# Side-chain substitutions in a minibinder against a DUF424 protein

Target, a DUF424 domain-containing protein from Methanomassiliicoccales: MSDIRVKVHRRGGDVLIAACDSDLVGRKLMEGELRLEVSDEFYGGDRGNEEMLLNRLAMATMANLVGVNVCRIAAEHDFIDRECVMTIEGVPHAQMVRY

Starting minibinder, 94 residues: NRKEFDTDYEAYKVKKAIESGEFEEATDLSLELILYILAFDPQADASEMDRMMEEIIKIKDKEEKKEKLEVALELIIEGLNKIKKLGIKVIVIN

In silico complex, binder last:
């Protein structure tokens, strides 16, 4: 149902989609020198599903994705390369930039 | 498909736009880079950069606008350098 959180960040003509699996909001992930806070402010936007995520990613010039589900969906639809997905405390994390 | 976004070149484009008096272009490019910083460093405090850019947009005096854009660029370069040190590979989709 509300499996995914998606927030739109805009600056000028650019669109950054910050998305995460809903259960990750509020988590602080640390592994070695990598640190990622899954903050409500950055990721805690609209609740949604795969269809909403794909619609948002289609309009995005950049994306920041956290979680097994959001990263899988993005990779299955060629928004990110599976080989470039990293993990922090076992949680998948990826970024995308569109030229 | 490049695997790395060339942040040095992007910063250079802003610098050249400022030097050429192309302040609308410099502003647009600066806003793009601020968003890029957030995409790779969500914990970055972009509020100072955003505030500066909002102020810069309103400035009418060309010399004041140029000077403020140069200050904003210094902050942007600091943010870009932090991301470069993390060694994160950028996935570019065409």
């Amino acid at each position: 149902m509300s499996d995914i959180r998606v927030k739109v960040h805009r600056r000028g003509g650019d669109v950054l989609i910050a998305a995460c699996d809903s259960d990750l909001v509020g988590r602080k992930l640390m592994e070695g020198e990598l640190r990622l806070e899954v903050s409500d402010e950055f990721y805690g936007g609209d609740r949604g599903n795969e269809e909403m995520l794909l619609n948002r990613l289609a309009m995005a010039t950049m994306a920041n994705l956290v979680g097994v589900n959001v990263c899988r969906i993005a990779a299955e639809h060629d928004f990110i390369d599976r080989e470039c997905v990293m993990t922090i405390e076992g949680v998948p994390h990826a970024q995308m930039v569109r030229y | 498909n490049r695997k790395e976004f060339d942040t040095d070149y992007e910063a250079y484009k802003v610098k050249k736009a400022i030097e050429s008096g192309e302040f609308e272009e410099a502003t647009d490019l600066s806003l793009e880079l601020i968003l890029y910083i957030l995409a790779f460093d969500p914990q970055a405090d972009a509020s100072e950069m955003d505030r500066m850019m909002e102020e810069i947009i309103k400035i009418k005096d060309k010399e004041e606008k140029k000077e403020k854009l140069e200050v904003a660029l210094e902050l942007i370069i600091e943010g870009l350098n932090k991301i470069k040190k993390l060694g994160i590979k950028v996935i570019v989709i065409n």

The site centred on the target's strands. The binder's second helix laid Leu35, Tyr36, Ala39 and Phe40 across a surface that included target Leu16, Met62 and Val97, with charged Arg11 and Asp14 alongside. The following binder loop reached target Leu36, Glu37 and Phe42, while a short C-terminal strand paired with the backbone of target Val97 and Tyr99.

All structures and outcomes here were computed rather than measured, and real binding may differ. Each candidate was made from the best design so far, the incumbent, and compared with it.

## 1. Glutamate 32 to lysine

With glutamate 32 changed to lysine, predicted engagement with the target intensified. Binder Glu32 had rested against target Asp14, putting negative charges side by side. Lysine kept the packing without forming a salt bridge in this model, so relief of repulsion was the likeliest explanation. This candidate became the incumbent.

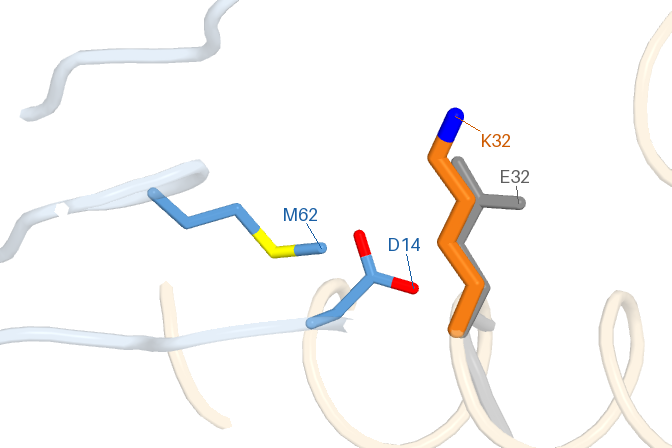
Glutamate 32 to lysine near target Asp14 and Met62, with the old side chain gray, the new one orange and target residues blue. The close-ups each come from a single predicted structure, whose polar contacts are dashed; a bond that most other predictions lack is treated as absent in the text.

## 2. Aspartate 50 to tyrosine

I read aspartate 50 to tyrosine as a large loss for predicted binding. Asp50, on the binder's third helix, had formed a salt bridge with target Arg11, and with tyrosine the binder could not be placed reliably. A bulky neutral ring presumably could not replace that charge pairing. Asp50 stayed.

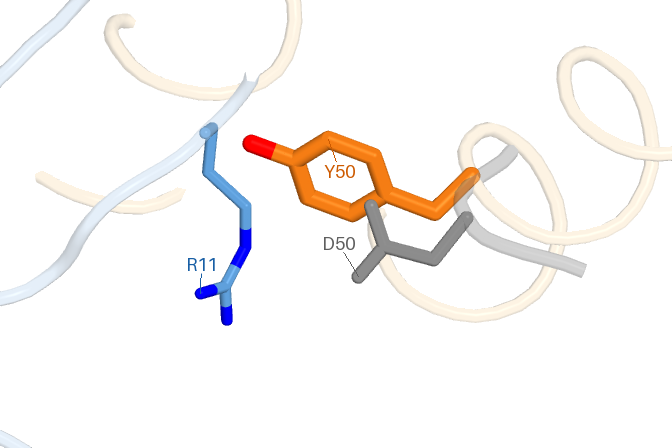
Aspartate 50 to tyrosine beside target Arg11.

## 3. Leucine 35 to valine, glutamine 43 to histidine

When leucine 35 became valine and glutamine 43 became histidine, modelled affinity decreased sharply. The shorter Val35 no longer reached target His9, Arg10 or Val15. In the binder's loop, His43 still touched target Glu37 but lacked glutamine's hydrogen bond to its backbone. Either loss could have mattered, and neither substitution was kept.

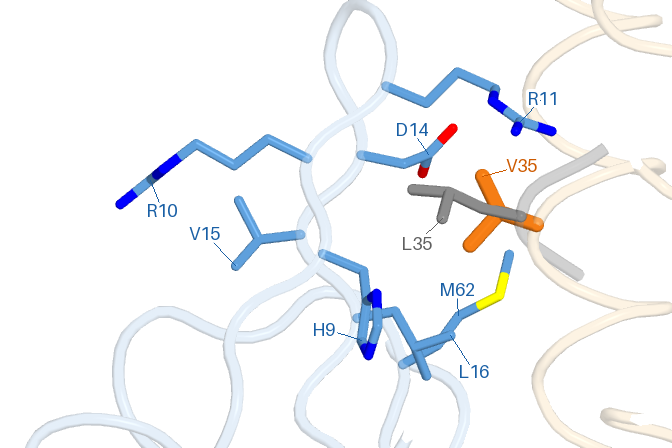
Leucine 35 to valine among target His9, Arg10, Arg11, Asp14, Val15, Leu16 and Met62.

## 4. Glutamine 43 to aspartate

Glutamine 43 to aspartate gave a binder expected to be far looser than the incumbent. The hydrogen bond to the backbone of target Glu37 disappeared, and a negative charge now sat near that glutamate, probably repelling it. Farther away, binder Ile93 lost its backbone pairing with target Tyr99. Gln43 was retained.

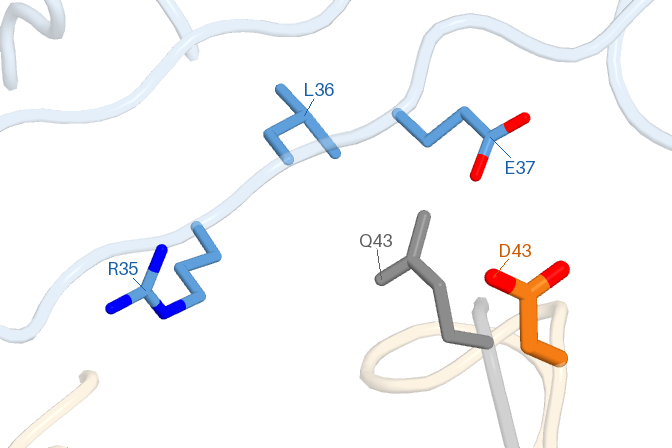
Glutamine 43 to aspartate near target Arg35, Leu36 and Glu37.

## 5. Alanine 39 to valine

After alanine 39 was changed to valine, predicted engagement remained about steady. Valine preserved the packing against target Leu16 and Met62 and the backbone hydrogen bond to Asn64, and also reached target Gln95. This helix position apparently had room for a little more bulk but gained nothing from it, so the incumbent stood.

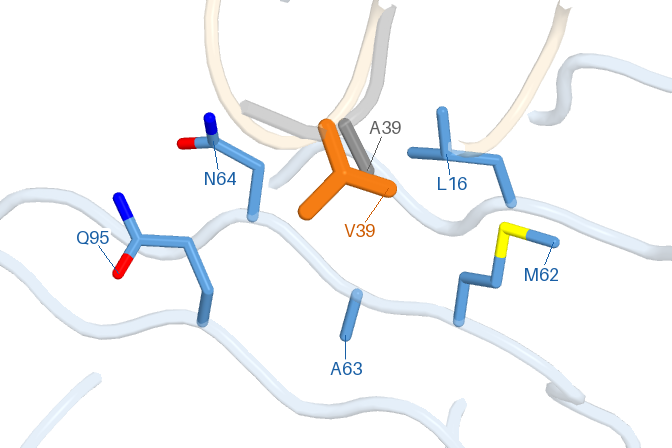
Alanine 39 to valine with target Leu16, Met62, Asn64 and Gln95.

## 6. Leucine 35 to histidine, aspartate 50 to asparagine

Leucine 35 to histidine with aspartate 50 to asparagine amounted to a heavy loss for predicted binding. No dependable bound arrangement emerged. Histidine put a polar ring where leucine had nestled against the target's strands, and asparagine removed the charge that paired with target Arg11. Their effects could not be separated, and both were dropped.

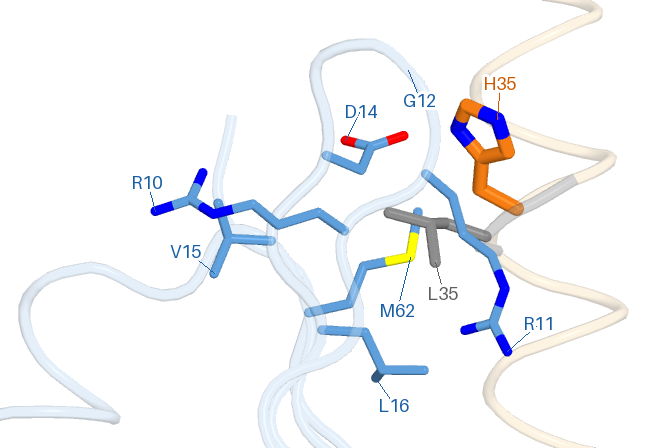
Leucine 35 to histidine near target Arg11, Asp14, Leu16 and Met62.

## 7. Isoleucine 91 to phenylalanine, isoleucine 93 to tyrosine

With isoleucine 91 changed to phenylalanine and isoleucine 93 to tyrosine, computed affinity decreased. On the binder's strand, Phe91 kept target Cys84 but lost Ile80 and Asp81. Tyr93 gained a hydrogen bond to the backbone of target Asp81, yet gave up contact with Phe79 and Arg98 and backbone pairing with Tyr99. The rings may have been too large for the strand to lie evenly. Neither was carried forward.

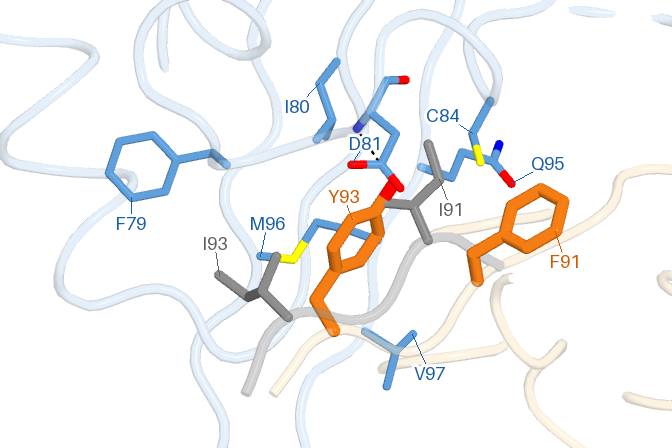
Isoleucine 91 to phenylalanine and isoleucine 93 to tyrosine with target Phe79, Ile80, Asp81, Cys84, Met96 and Val97.

## 8. Leucine 31 to arginine, leucine 35 to glutamate

Leucine 31 to arginine plus leucine 35 to glutamate left the binder far looser than the incumbent in prediction, with no trustworthy position on the target. Both leucines had touched target Arg11. Binder Arg31 may have repelled that residue, while Glu35 would have brought negative charge near target Asp14 and nonpolar Leu16. The incumbent was unchanged.

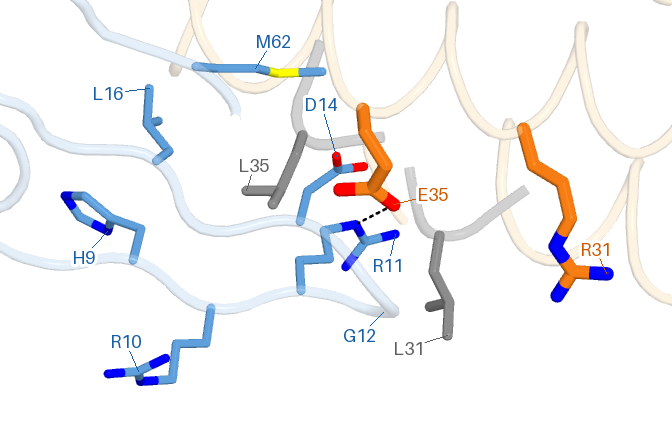
Leucine 31 to arginine and leucine 35 to glutamate near target Arg11, Asp14, Leu16 and Met62.

## 9. Proline 42 to tryptophan

On changing proline 42 to tryptophan, modelled engagement faded markedly. The loop proline had fitted against target Leu36 and Phe42, whereas tryptophan touched only Leu36. Binder Ala39 also parted from target Leu16 and Met62, and binder Phe40 from target Val97, suggesting that the large ring displaced the end of the helix. Pro42 stayed.

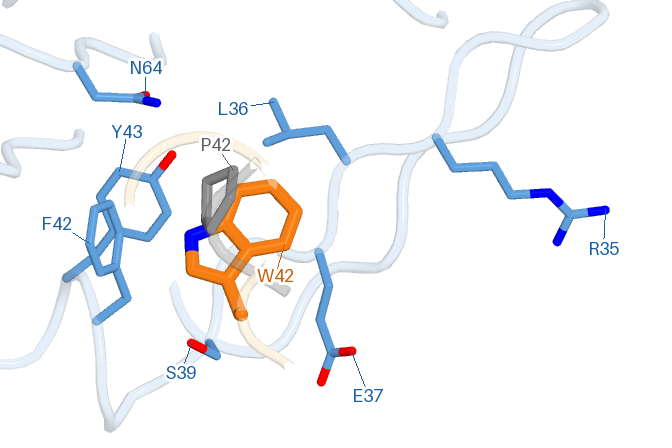
Proline 42 to tryptophan with target Leu36, Glu37, Phe42 and Tyr43.

## 10. Isoleucine 91 to threonine, valine 92 to leucine

As I see it, isoleucine 91 to threonine with valine 92 to leucine was a gain for predicted binding. Thr91 left target Cys84 but hydrogen-bonded to the backbone of Asp81, and its own backbone now paired with target Gln95 as well as Val97. Leu92 lay against target Val97, where valine had touched Tyr99. Longer strand pairing plausibly helped, although neither substitution was tested alone. Both entered the incumbent, joining Lys32.

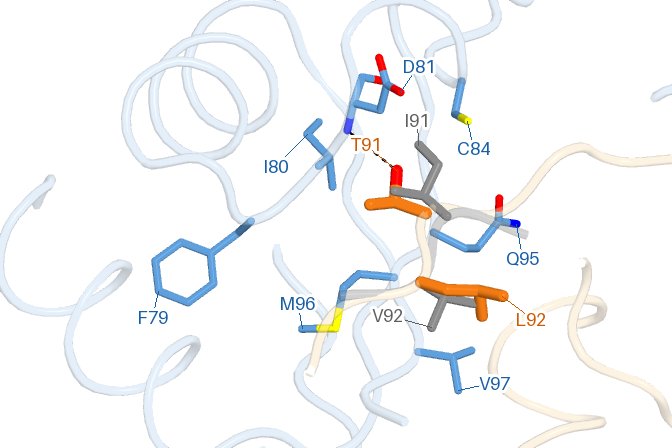
Isoleucine 91 to threonine and valine 92 to leucine with target Ile80, Asp81, Cys84, Gln95 and Val97.

## 11. Leucine 38 to threonine, isoleucine 88 to tyrosine

When leucine 38 became threonine and isoleucine 88 became tyrosine, predicted affinity fell steeply. Thr38 settled against target Phe42, which leucine had only grazed. Binder loop residue 88 traded target Met86 for Leu34, His93 and a hydrogen bond to the Arg35 backbone. Meanwhile, binder Leu35 lost target His9 and Val15, so the new contacts may have come at the expense of the helix's seating. The pair was set aside.

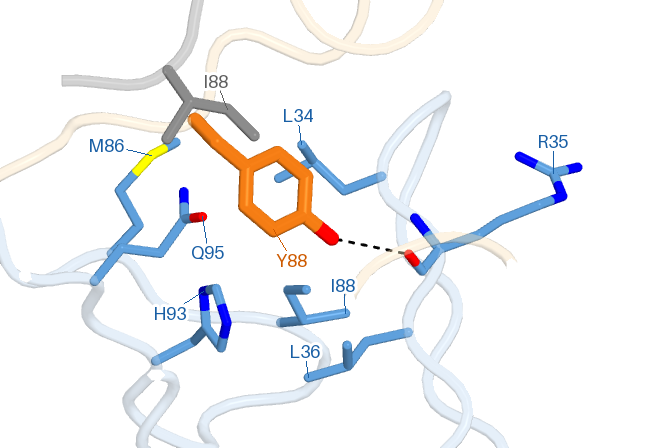
Binder isoleucine 88 to tyrosine near target Leu34, Arg35, Met86 and His93.

## 12. Leucine 35 to aspartate, threonine 91 to methionine

Leucine 35 to aspartate with threonine 91 to methionine was computed to bind far more loosely than the incumbent. Asp35 formed a salt bridge with target Arg11, but sat near the like charge of Asp14 and lost His9, Val15 and Leu16. Met91 preserved the strand pairing but lacked threonine's hydrogen bond to target Asp81. The new charge pair evidently did not offset the losses, and the incumbent remained.

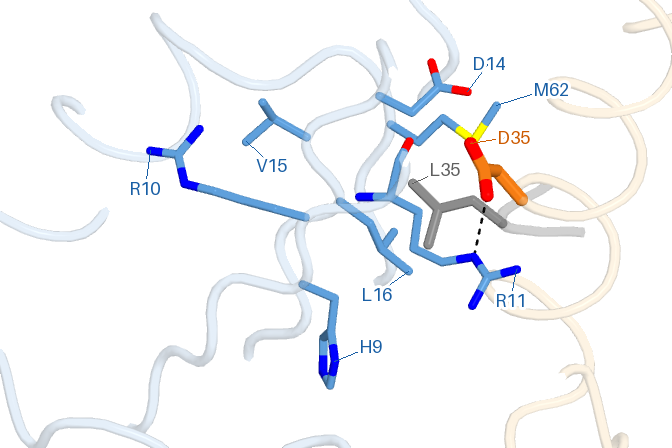
Leucine 35 to aspartate among target His9, Arg11, Asp14, Val15, Leu16 and Met62.

## 13. Phenylalanine 23 to leucine

With phenylalanine 23 changed to leucine, expected engagement held roughly level. Neither side chain made lasting contact with the target from this part of the second helix, which fitted the neutral result. The incumbent kept Phe23.

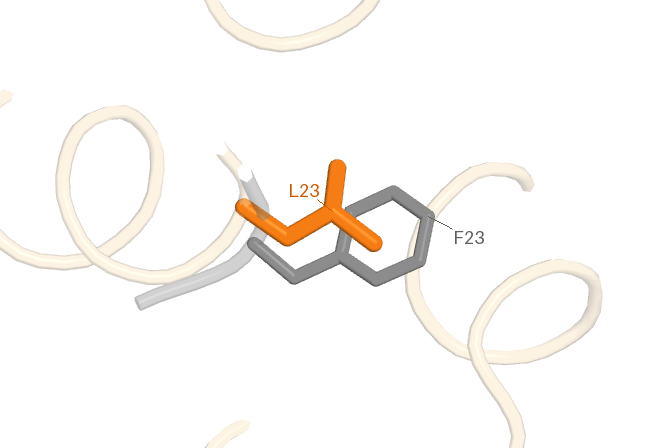
Phenylalanine 23 to leucine, with no target residue near enough to draw.

## 14. Aspartate 50 to glutamine, asparagine 94 to tryptophan

I took aspartate 50 to glutamine with asparagine 94 to tryptophan as a large loss for modelled binding. Gln50 touched target Arg11 without a salt bridge, while the terminal Trp94 leaned on target Tyr99, which asparagine had only brushed. Binder Leu35 and Tyr36 also lost some packing. Candidate 2 made the missing charge the stronger suspect, though tryptophan could have contributed. Neither was kept.

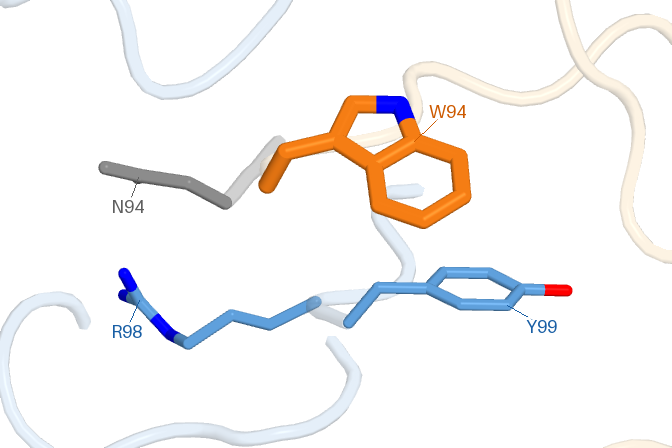
Asparagine 94 to tryptophan beside target Arg98 and Tyr99.

## 15. Phenylalanine 40 to valine, alanine 46 to valine

With phenylalanine 40 and alanine 46 each changed to valine, predicted affinity increased. Phe40 had pressed against target Gln95 and Val97, whereas Val40 only skimmed Asn64 and Gln95. Binder loop residue 46 had marginal contact with target Arg11 before and after. The contacts did not explain the improvement. Both valines passed into the incumbent.

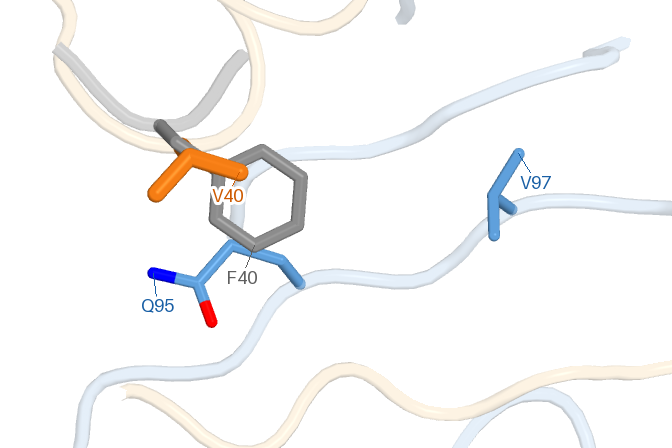
Phenylalanine 40 to valine near target Gln95 and Val97.

## 16. Lysine 3 to arginine, leucine 35 to phenylalanine

Lysine 3 to arginine with leucine 35 to phenylalanine yielded a binder predicted to be looser than the incumbent. Binder residue 3 lost a glancing contact with target Tyr99. Phe35 kept most of leucine's partners, exchanging target Val15 for Arg10, but binder Leu31 came away from target Arg11. The ring perhaps fitted less well despite being hydrophobic, though it was not tested alone. Both substitutions were discarded.

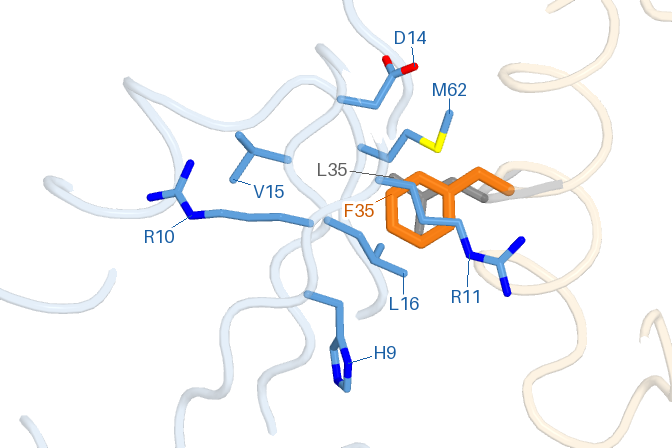
Leucine 35 to phenylalanine among target His9, Arg10, Arg11, Val15, Leu16 and Met62.

## 17. Leucine 31 to histidine, tyrosine 36 to arginine

After leucine 31 became histidine and tyrosine 36 became arginine, computed engagement weakened greatly. His31 kept target Arg11 and added Gly12, while Arg36 kept target Met62 and Val97 and hydrogen-bonded to Gln95. However, binder Ala39 lost target Met62, and binder Thr91 lost target Met96. Polar groups may have been costly where nonpolar surfaces had met. The incumbent stood.

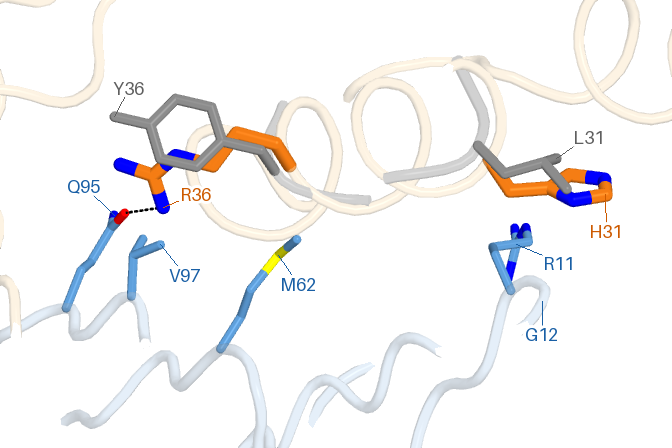
Leucine 31 to histidine and tyrosine 36 to arginine with target Arg11, Gly12, Met62, Gln95 and Val97.

## The resulting design and the target's preferences

Candidate 15 was the best overall, with predicted binding far better than at the start. It carried Lys32, Val40, Val46, Thr91 and Leu92.

Its sequence: NRKEFDTDYEAYKVKKAIESGEFEEATDLSLKLILYILAVDPQADVSEMDRMMEEIIKIKDKEEKKEKLEVALELIIEGLNKIKKLGIKVTLIN

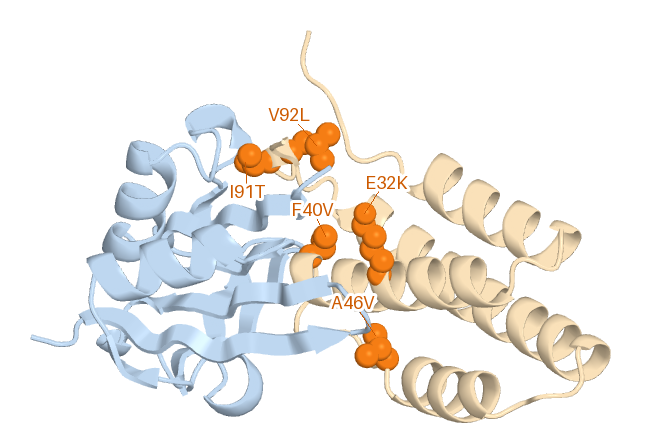
The final complex, with the target pale blue, the binder pale orange and side chains that differ from the start as orange spheres.

On the binder's second helix, the predictions favored leucine at 35, against the target patch around Arg11, Leu16 and Met62. Every smaller, aromatic or charged replacement fared worse, although each came with another substitution. Nearby, they favored keeping Leu31 and Tyr36 over a more polar pair, and accepted alanine or valine at 39.

Charge preferences followed the target's surface: aspartate at binder position 50 opposite target Arg11, and lysine over glutamate at 32 beside target Asp14. The binder loop did best with compact Pro42 and neutral, hydrogen-bonding Gln43. Its strand did best with hydroxyl-bearing Thr91 and aliphatic Leu92 and Ile93, paired along the target backbone from Gln95 to Tyr99. Valines at binder positions 40 and 46 were favored together, for unclear reasons.

The predictions argued against acidic side chains beside target Asp14 or Glu37, against tryptophan at binder position 42 or paired aromatics at 91 and 93, and against adding contacts at the cost of the second helix's packing.